Changes to a minibinder against a DUF2849 domain-containing protein

The target is a DUF2849 domain-containing protein from Caulobacteraceae bacterium.

Target sequence: MISKNLQDKAWYDVSIIGLRVVEWGQNATKALEVAVRFADNSQGSVTLYLSPKAKANTRKRLEALGCTSADLTGGDWLRRLNARLADTEAAAVAEATEKYGVRLSGVFPRGGGGAREVEAGPSPFADMDGEDIPF

Starting minibinder: SRIEELLERLRRLKESDDPDALDEGFDVMFEIEDEFAARGIEIYFVFGDDGSLFVAERGRPDEELYRRIYSAARSFFEKRKDEYLN

Co-folded model of the target and the binder:
Amino acid sequence: MISKNLQDKAWYDVSIIGLRVVEWGQNATKALEVAVRFADNSQGSVTLYLSPKAKANTRKRLEALGCTSADLTGGDWLRRLNARLADTEAAAVAEATEKYGVRLSGVFPRGGGGAREVEAGPSPFADMDGEDIPF
Amino acid sequence: SRIEELLERLRRLKESDDPDALDEGFDVMFEIEDEFAARGIEIYFVFGDDGSLFVAERGRPDEELYRRIYSAARSFFEKRKDEYLN
Repeated sequence: MISKNLQDKAWYDVSIIGLRVVEWGQNATKALEVAVRFADNSQGSVTLYLSPKAKANTRKRLEALGCTSADLTGGDWLRRLNARLADTEAAAVAEATEKYGVRLSGVFPRGGGGAREVEAGPSPFADMDGEDIPF
Repeated sequence: SRIEELLERLRRLKESDDPDALDEGFDVMFEIEDEFAARGIEIYFVFGDDGSLFVAERGRPDEELYRRIYSAARSFFEKRKDEYLN
């Protein structure tokens, strides 16, 4: 496995490779491991906890990345989640931890300062067909 | 301001014995994130593998307000991180 030298509090452009369920830590806590690829093709992962008190937070993060409630609550949910999020462009942030060194601690939609990409929706220019400036 | 109200709620929840206090605290933290997002500032509460809390930000919040948010959230979560991890 190729590893990247992570810097505390640094943000990285990543793409999501896939997600799997794992048990994490000494209590074998159920978690969702989000595998990501960096721009230099090295790989990393982000752990999102699925404990009873953590799963609402994890759901919100997954929905922000582009999955739907139906993706998460139905049968075959992991396959659907993978189908939805694989190859999704995202941003990951690293954090120095006491126990595990510097690790990717979160994965979020790619943001852009004061601008945010939204779905285009219907064309605002649709009623202008045949009236346009030549281009 | 709304962010000040949310910080006070989080402070009160830190001392609460309500069994739902952790869930309510997460709701407050998400409202803070949403409030900053409406202002074009990305603040995320990130819960680390070791039970630590990190406040990740992209943008330029008021520095004093940012410090208060970080302190309140960290203090609340540190008290309850075992509930989160287990």

Every structure and verdict here comes from computation, with no experiment behind it.

Step 1. Phe47→Arg ranks worse than the starting design, our first incumbent. In the binder's first strand, Phe47 rests against target Asn57, and with arginine there the complex can no longer be modelled with confidence. A long, positively charged side chain may be unwelcome beside a target helix that already carries Lys60 and Arg61.

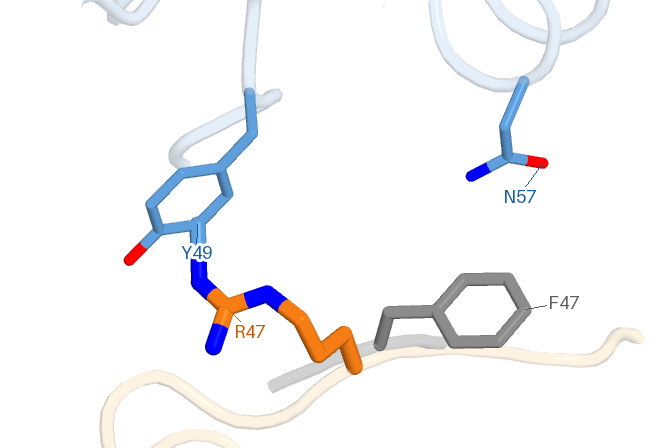
Phe47→Arg near target Tyr49 and Asn57, with the old side chain in gray, the new one in orange and the target's residues in blue. Dashes in these pictures mark polar contacts in a single prediction; only those that persist from model to model count as bonds in the text.

Step 2. Glu33→Gly is also predicted to be damaging. Glu33, in the binder's second helix, forms a salt bridge with target Arg61, and the variant has no reliable placement on the target. Glycine removes the carboxylate and tends to destabilize helices, so the cost could come from both.

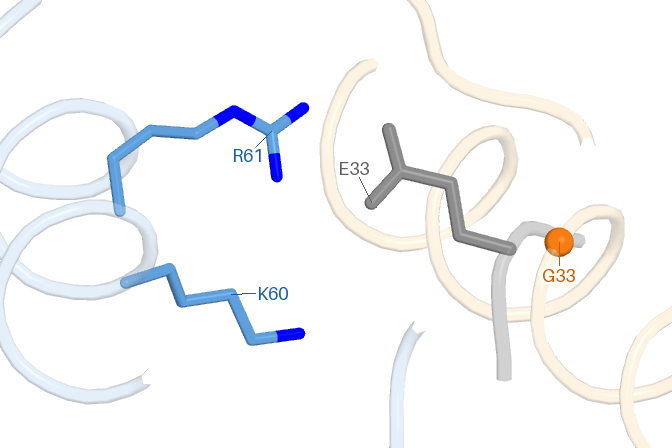
Glu33→Gly with target Lys60 and Arg61.

Step 3. Arg58→Glu/Leu85→Ile is inferior to the incumbent by the score. Arg58, on the binder's second strand, lies against target Trp11. Leu85, at the end of the third helix, touches target Tyr49 and hydrogen bonds through its backbone to target Thr29. One change reverses a charge and the other moves a branch closer to the backbone, but the resulting model is too uncertain to show which matters.

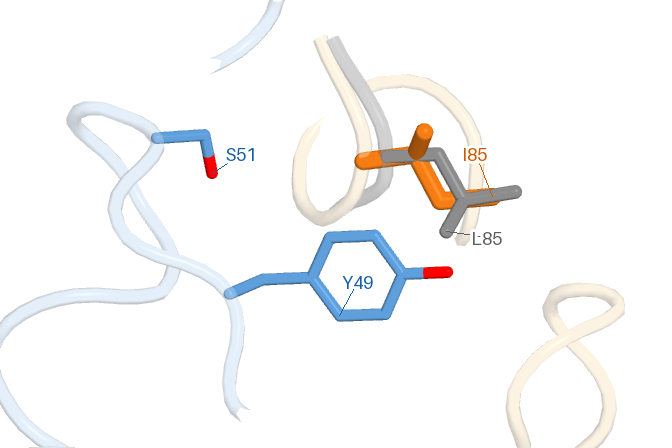
Leu85→Ile with target Tyr49 and Ser51.

Step 4. Asp50→Asn/Arg58→Phe is expected to hurt. The binder's loop residue Asp50 hydrogen bonds to the backbone of target Glu98 and leans on target Tyr100. Asparagine keeps its shape but drops the charge, while phenylalanine at 58 replaces the flexible side chain on target Trp11 with a rigid ring. No dependable binding mode emerges, and either change could be responsible.

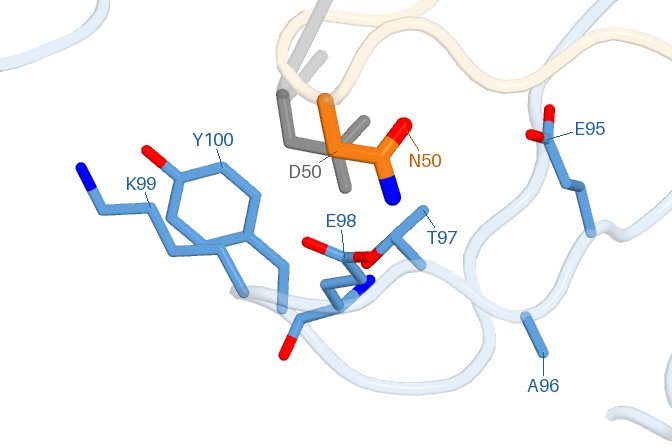
Asp50→Asn, with the variant laid onto the earlier design's pose, beside target residues Glu95 through Tyr100.

Step 5. Arg58→Gly/Glu83→Arg ranks below the incumbent. Glycine leaves no side chain to cover target Trp11. Glu83, in the binder's third helix, only grazes target Ser51 and Lys53, but an arginine there would bring a positive charge near that lysine. Both are plausible costs, and the uncertain docking cannot separate them.

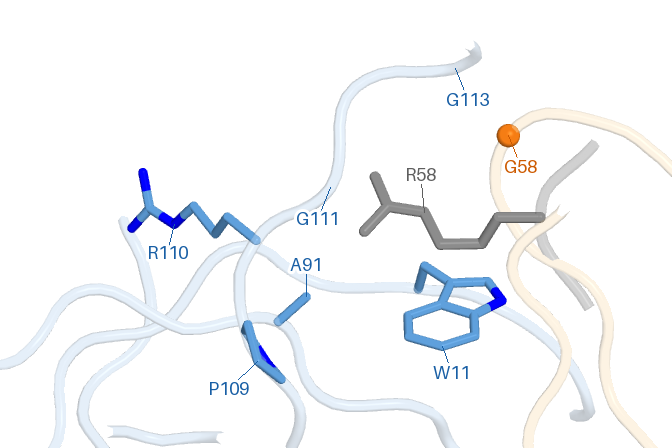
Arg58→Gly, with the variant superimposed on the earlier pose, near target Trp11, Ala91, Pro109 and Arg110.

Step 6. Val46→Thr/Phe47→Ser is superior by the score and becomes the incumbent. Threonine is about the size of valine and keeps this first-strand position against target Ser105 and Phe108, while adding a hydroxyl. Ser47 sits against target Tyr49, whereas the phenylalanine touched target Asn57.

The neighbours gain too: binder Gly48 makes a backbone hydrogen bond to target Tyr49, and binder Asp49 makes one to target Trp24 and now packs against target Arg103. My reading is that a small residue at 47 lets the strand settle closer, which would also fit the result with arginine in step 1. The two changes arrive together, though, so neither can claim the gain alone.

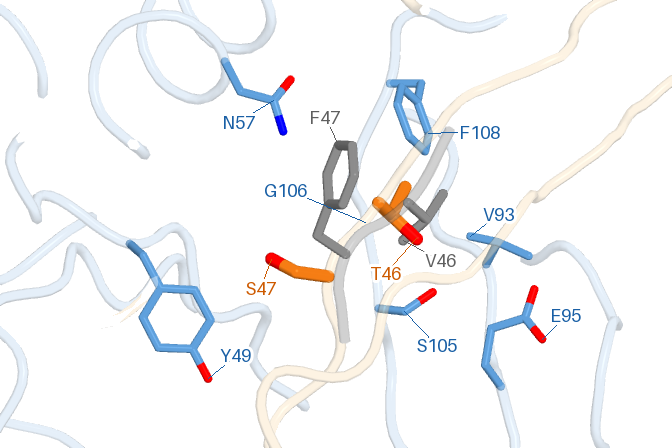
Val46→Thr/Phe47→Ser among target Tyr49, Asn57, Ser105 and Phe108.

Step 7. Phe54→Ile/Tyr84→Phe ranks far worse than the new incumbent. Phe54, on the binder's second strand, spreads across target Glu95, Ala96 and Thr97, while isoleucine touches Glu95 and Ser105. At 84, phenylalanine keeps the backbone hydrogen bond to target Ser51 and the contact with Ala54. Lacking the hydroxyl, it merely rests on target Asn57 where tyrosine hydrogen bonded, and it no longer touches target Tyr49 or Lys53.

Binder Asp49, Asp50 and Glu83 also lose their packing against target Arg103, Tyr100 and Lys53, respectively. The interface seems to loosen broadly, with the blame impossible to divide.

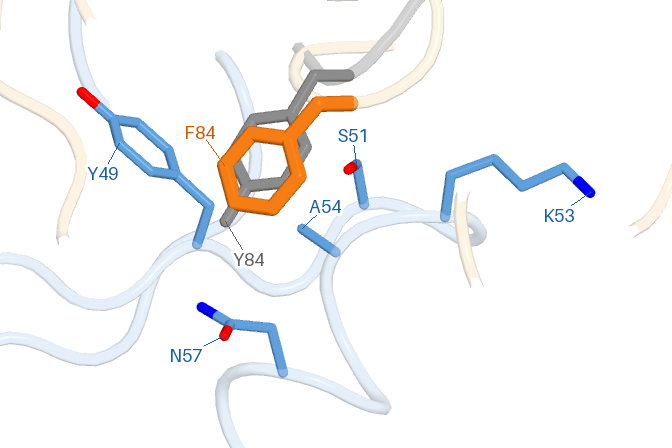
Tyr84→Phe with target Tyr49, Ser51, Lys53, Ala54 and Asn57.

Step 8. Arg58→Phe, this time alone, is predicted to be very damaging. In the incumbent, Arg58 both lies on target Trp11 and hydrogen bonds to the backbone of target Pro109. With phenylalanine, the binder finds no convincing position. A ring beside a tryptophan sounds attractive, but arginine can stack on an indole while also donating hydrogen bonds, and that combination is probably what the site rewards.

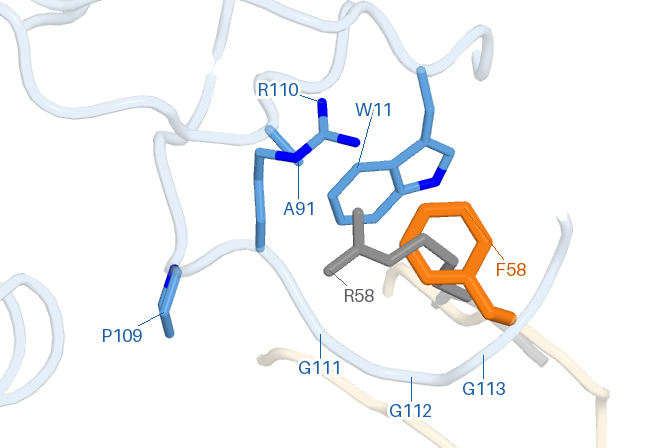
Arg58→Phe near target Trp11, Ala91 and the stretch from Pro109 to Gly113.

Step 9. Val55→Asn/Arg60→Phe comes out inferior by the score. Val55, on the binder's second strand, only brushes target Glu95, and asparagine makes no lasting contact. Loop position 60 has no consistent target partner with either side chain. Farther away, binder Glu83 comes off target Lys53. These contacts explain little, so the cost may lie within the binder, since asparagine suits a strand less well than valine.

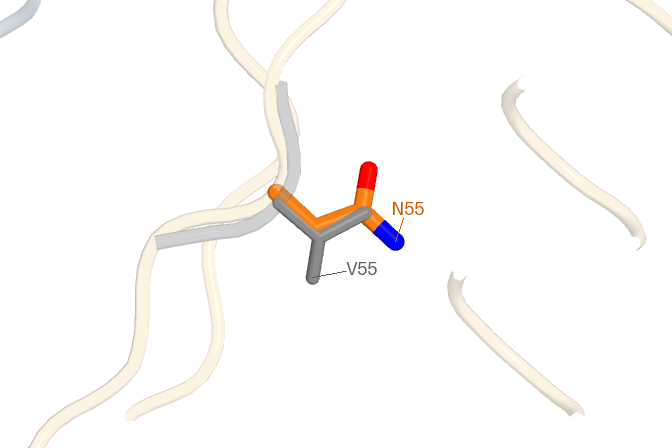
Val55→Asn, with no target residue close enough to be drawn.

Step 10. Arg58→Tyr is expected to hurt a great deal. Tyrosine still lies on target Trp11 and also touches target Gly111, but the hydrogen bond to the target's Pro109 backbone is gone, as is binder Glu83's contact with target Lys53. Together with step 8, this suggests that covering the tryptophan is not enough, and that a hydroxyl on a stiff ring is a poor substitute for arginine's flexible, charged tip.

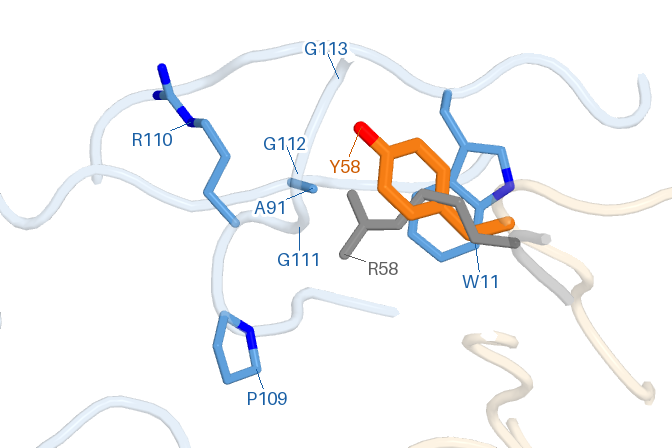
Arg58→Tyr with target Trp11, Pro109 and Gly111.

Step 11. With Glu33→Gln/Glu42→Arg, the design ranks worse. Glutamine has glutamate's length without its charge, and the salt bridge to target Arg61 disappears with nothing in its place. Glu42, in the binder's first strand, hydrogen bonds to the backbone of target Gly112, whereas arginine only skims Gly111 and Gly112. Binder Glu83 again leaves target Lys53. Each change gives up a polar interaction, so both may contribute.

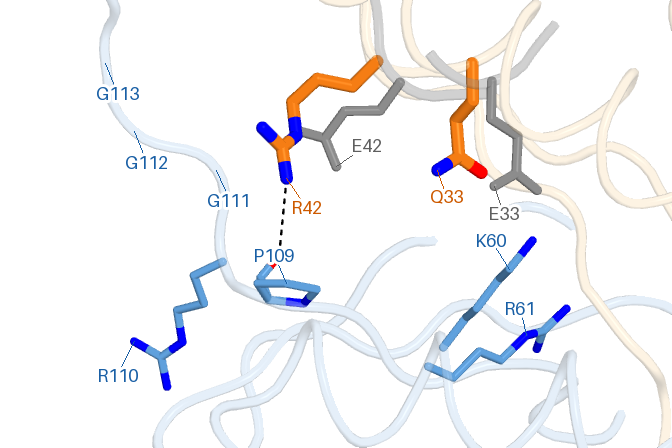
Glu42→Arg/Glu33→Gln with target Lys60, Arg61 and the stretch from Pro109 to Gly113.

Step 12. Val55→Asn on its own is far inferior by the score. Although the valine hardly meets target Glu95, replacing it leaves no trustworthy model of the complex. This supports the idea that Val55 holds the second strand in shape for its neighbours, binder Phe54 and Ala56. The contacts do not explain why the drop is milder in step 9, where Arg60→Phe accompanies it.

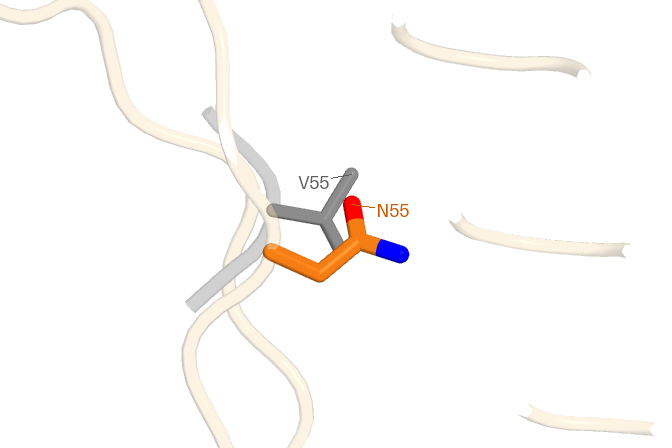
Val55→Asn as a single change, with no target residue near enough to appear.

Step 13. Asp23→Thr/Glu42→Leu is predicted to be strongly damaging. Asp23, in the binder's second helix, forms a salt bridge with target Lys53, and neutral threonine keeps no stable contact. Leucine at 42 touches target Gly112 but cannot reproduce glutamate's hydrogen bond to its backbone. Binder Glu83 also slips off Lys53, so that lysine loses both of these acidic neighbours. The individual costs remain unknown.

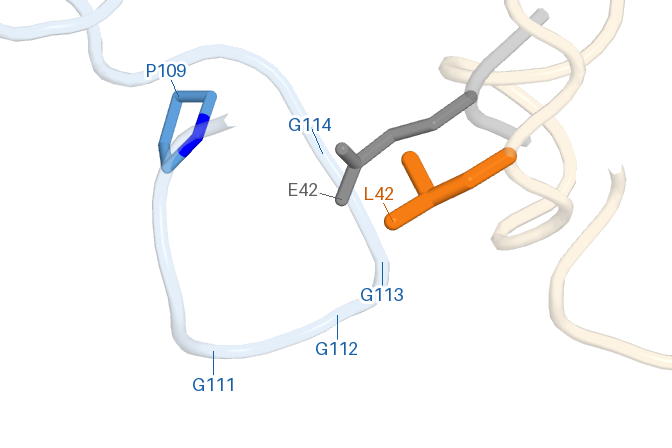
Glu42→Leu beside target Pro109 and the glycines from Gly111 to Gly114.

Step 14. Gly40→Met/Thr46→Leu ranks far below the incumbent, and where the binder sits becomes uncertain. Gly40 is in a binder loop with no regular target contact, where glycine may permit a turn that methionine resists. Thr46 fits against target Ser105 and Phe108, as valine did earlier, and the longer leucine may crowd that space. Either explanation could hold.

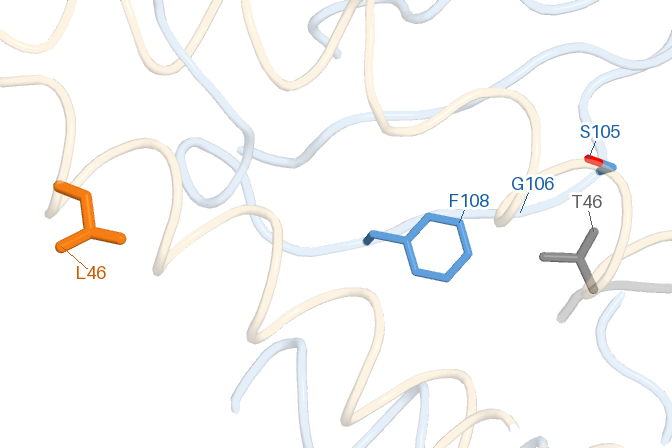
Thr46→Leu, with the variant overlaid on the earlier pose, beside target Ser105, Gly106 and Phe108.

Step 15. Ala56→Ser is predicted to be advantageous and takes over as the incumbent. Alanine, on the binder's second strand, touches target Trp11 and Val93. Serine keeps the Val93 contact, gives up the one with Trp11 and hydrogen bonds to target Glu95. The likely benefit is a hydroxyl that finds a carboxylate partner while adding very little bulk.

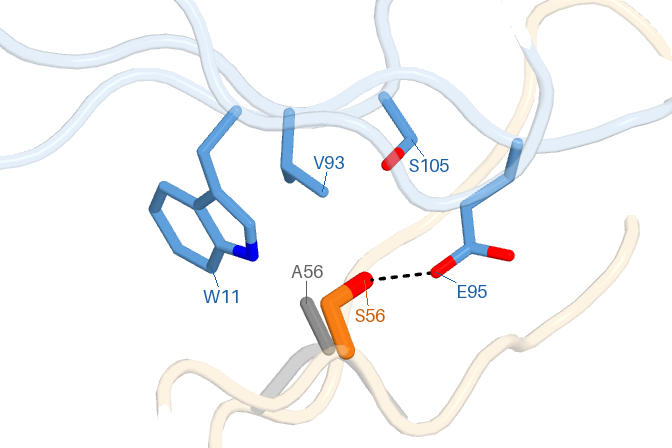
Ala56→Ser with target Trp11, Val93, Glu95 and Ser105.

Step 16. Glu33→Asp ranks far worse. Aspartate preserves the charge that pairs with target Arg61, yet the complex cannot be placed with confidence. It is shorter by a methylene and less comfortable in a helix, so it may fail to present its carboxylate to the arginine. Taken with glycine and glutamine, this suggests the position needs both charge and reach.

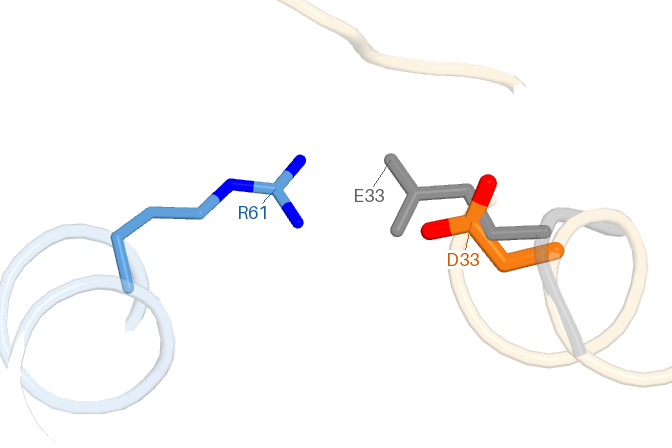
Glu33→Asp, with the variant laid over the earlier pose, next to target Arg61.

Step 17. Glu57→Leu is expected to help and becomes the incumbent. This second-strand binder residue hydrogen bonds to target Trp11 through its backbone both before and after, so the contacts do not account for the gain. Leucine may steady the strand or pack better within the binder, but that is a guess.

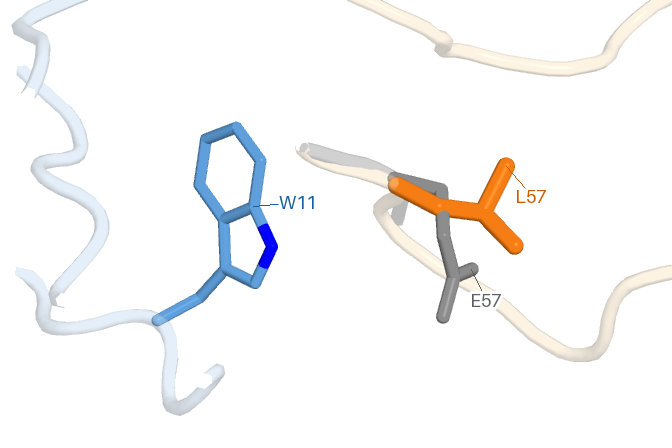
Glu57→Leu beside target Trp11.

The best design overall is the one from step 17, carrying Val46→Thr/Phe47→Ser/Ala56→Ser/Glu57→Leu. It ranks far better than the starting design, and its interface is predicted with confidence.

Final minibinder: SRIEELLERLRRLKESDDPDALDEGFDVMFEIEDEFAARGIEIYFTSGDDGSLFVSLRGRPDEELYRRIYSAARSFFEKRKDEYLN

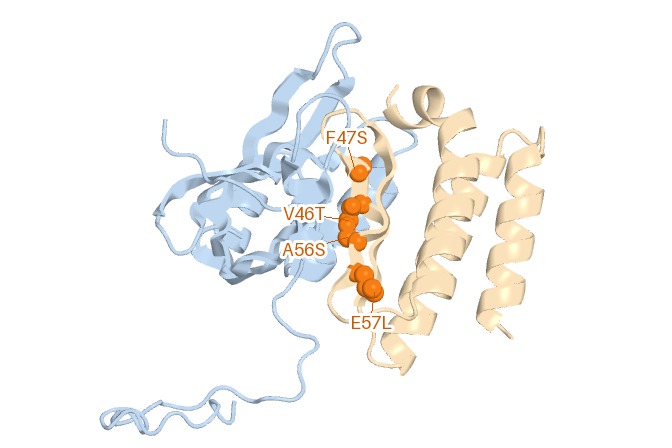
The whole final complex, with the target in pale blue, the binder in pale orange and the side chains that differ from the start as orange spheres.

So what does this target want? Along the binder's strands, the predictions favor small hydroxyl-bearing side chains and close backbone pairing. In the final model, Thr46 hydrogen bonds to target Ser105 and Ser56 to target Glu95, while Ser47 lies against target Tyr49. The backbones of binder Phe45, Gly48, Asp49 and Leu57 bond to target Arg61, Tyr49, Trp24 and Trp11, respectively.

The predictions also favor acids facing the target's basic residues. The best evidence is for binder Glu33 at target Arg61, with Asp23 at target Lys53 and Asp49 at target Arg103 forming similar salt bridges. Binder position 58 does best as arginine, lying on target Trp11 and reaching the Pro109 backbone. The binder's aromatics supply broad contact: Phe30 on target Asn57 and Lys60, Tyr44 on Trp11 and Phe108, Phe54 on Glu95 through Thr97, and Tyr84 on Lys53 and Ala54 with a hydrogen bond to Asn57. Of these, Phe30 and Tyr44 are never varied, and the other two only together.

On the same computed evidence, avoid arginine at binder position 47, an aromatic ring at 58, a shorter or neutral residue at 33, and asparagine at 55, even though that position hardly touches the target. Leucine at 46 and the loss of the acids at 23, 42 or 50 are also suspect, but appear only in paired changes.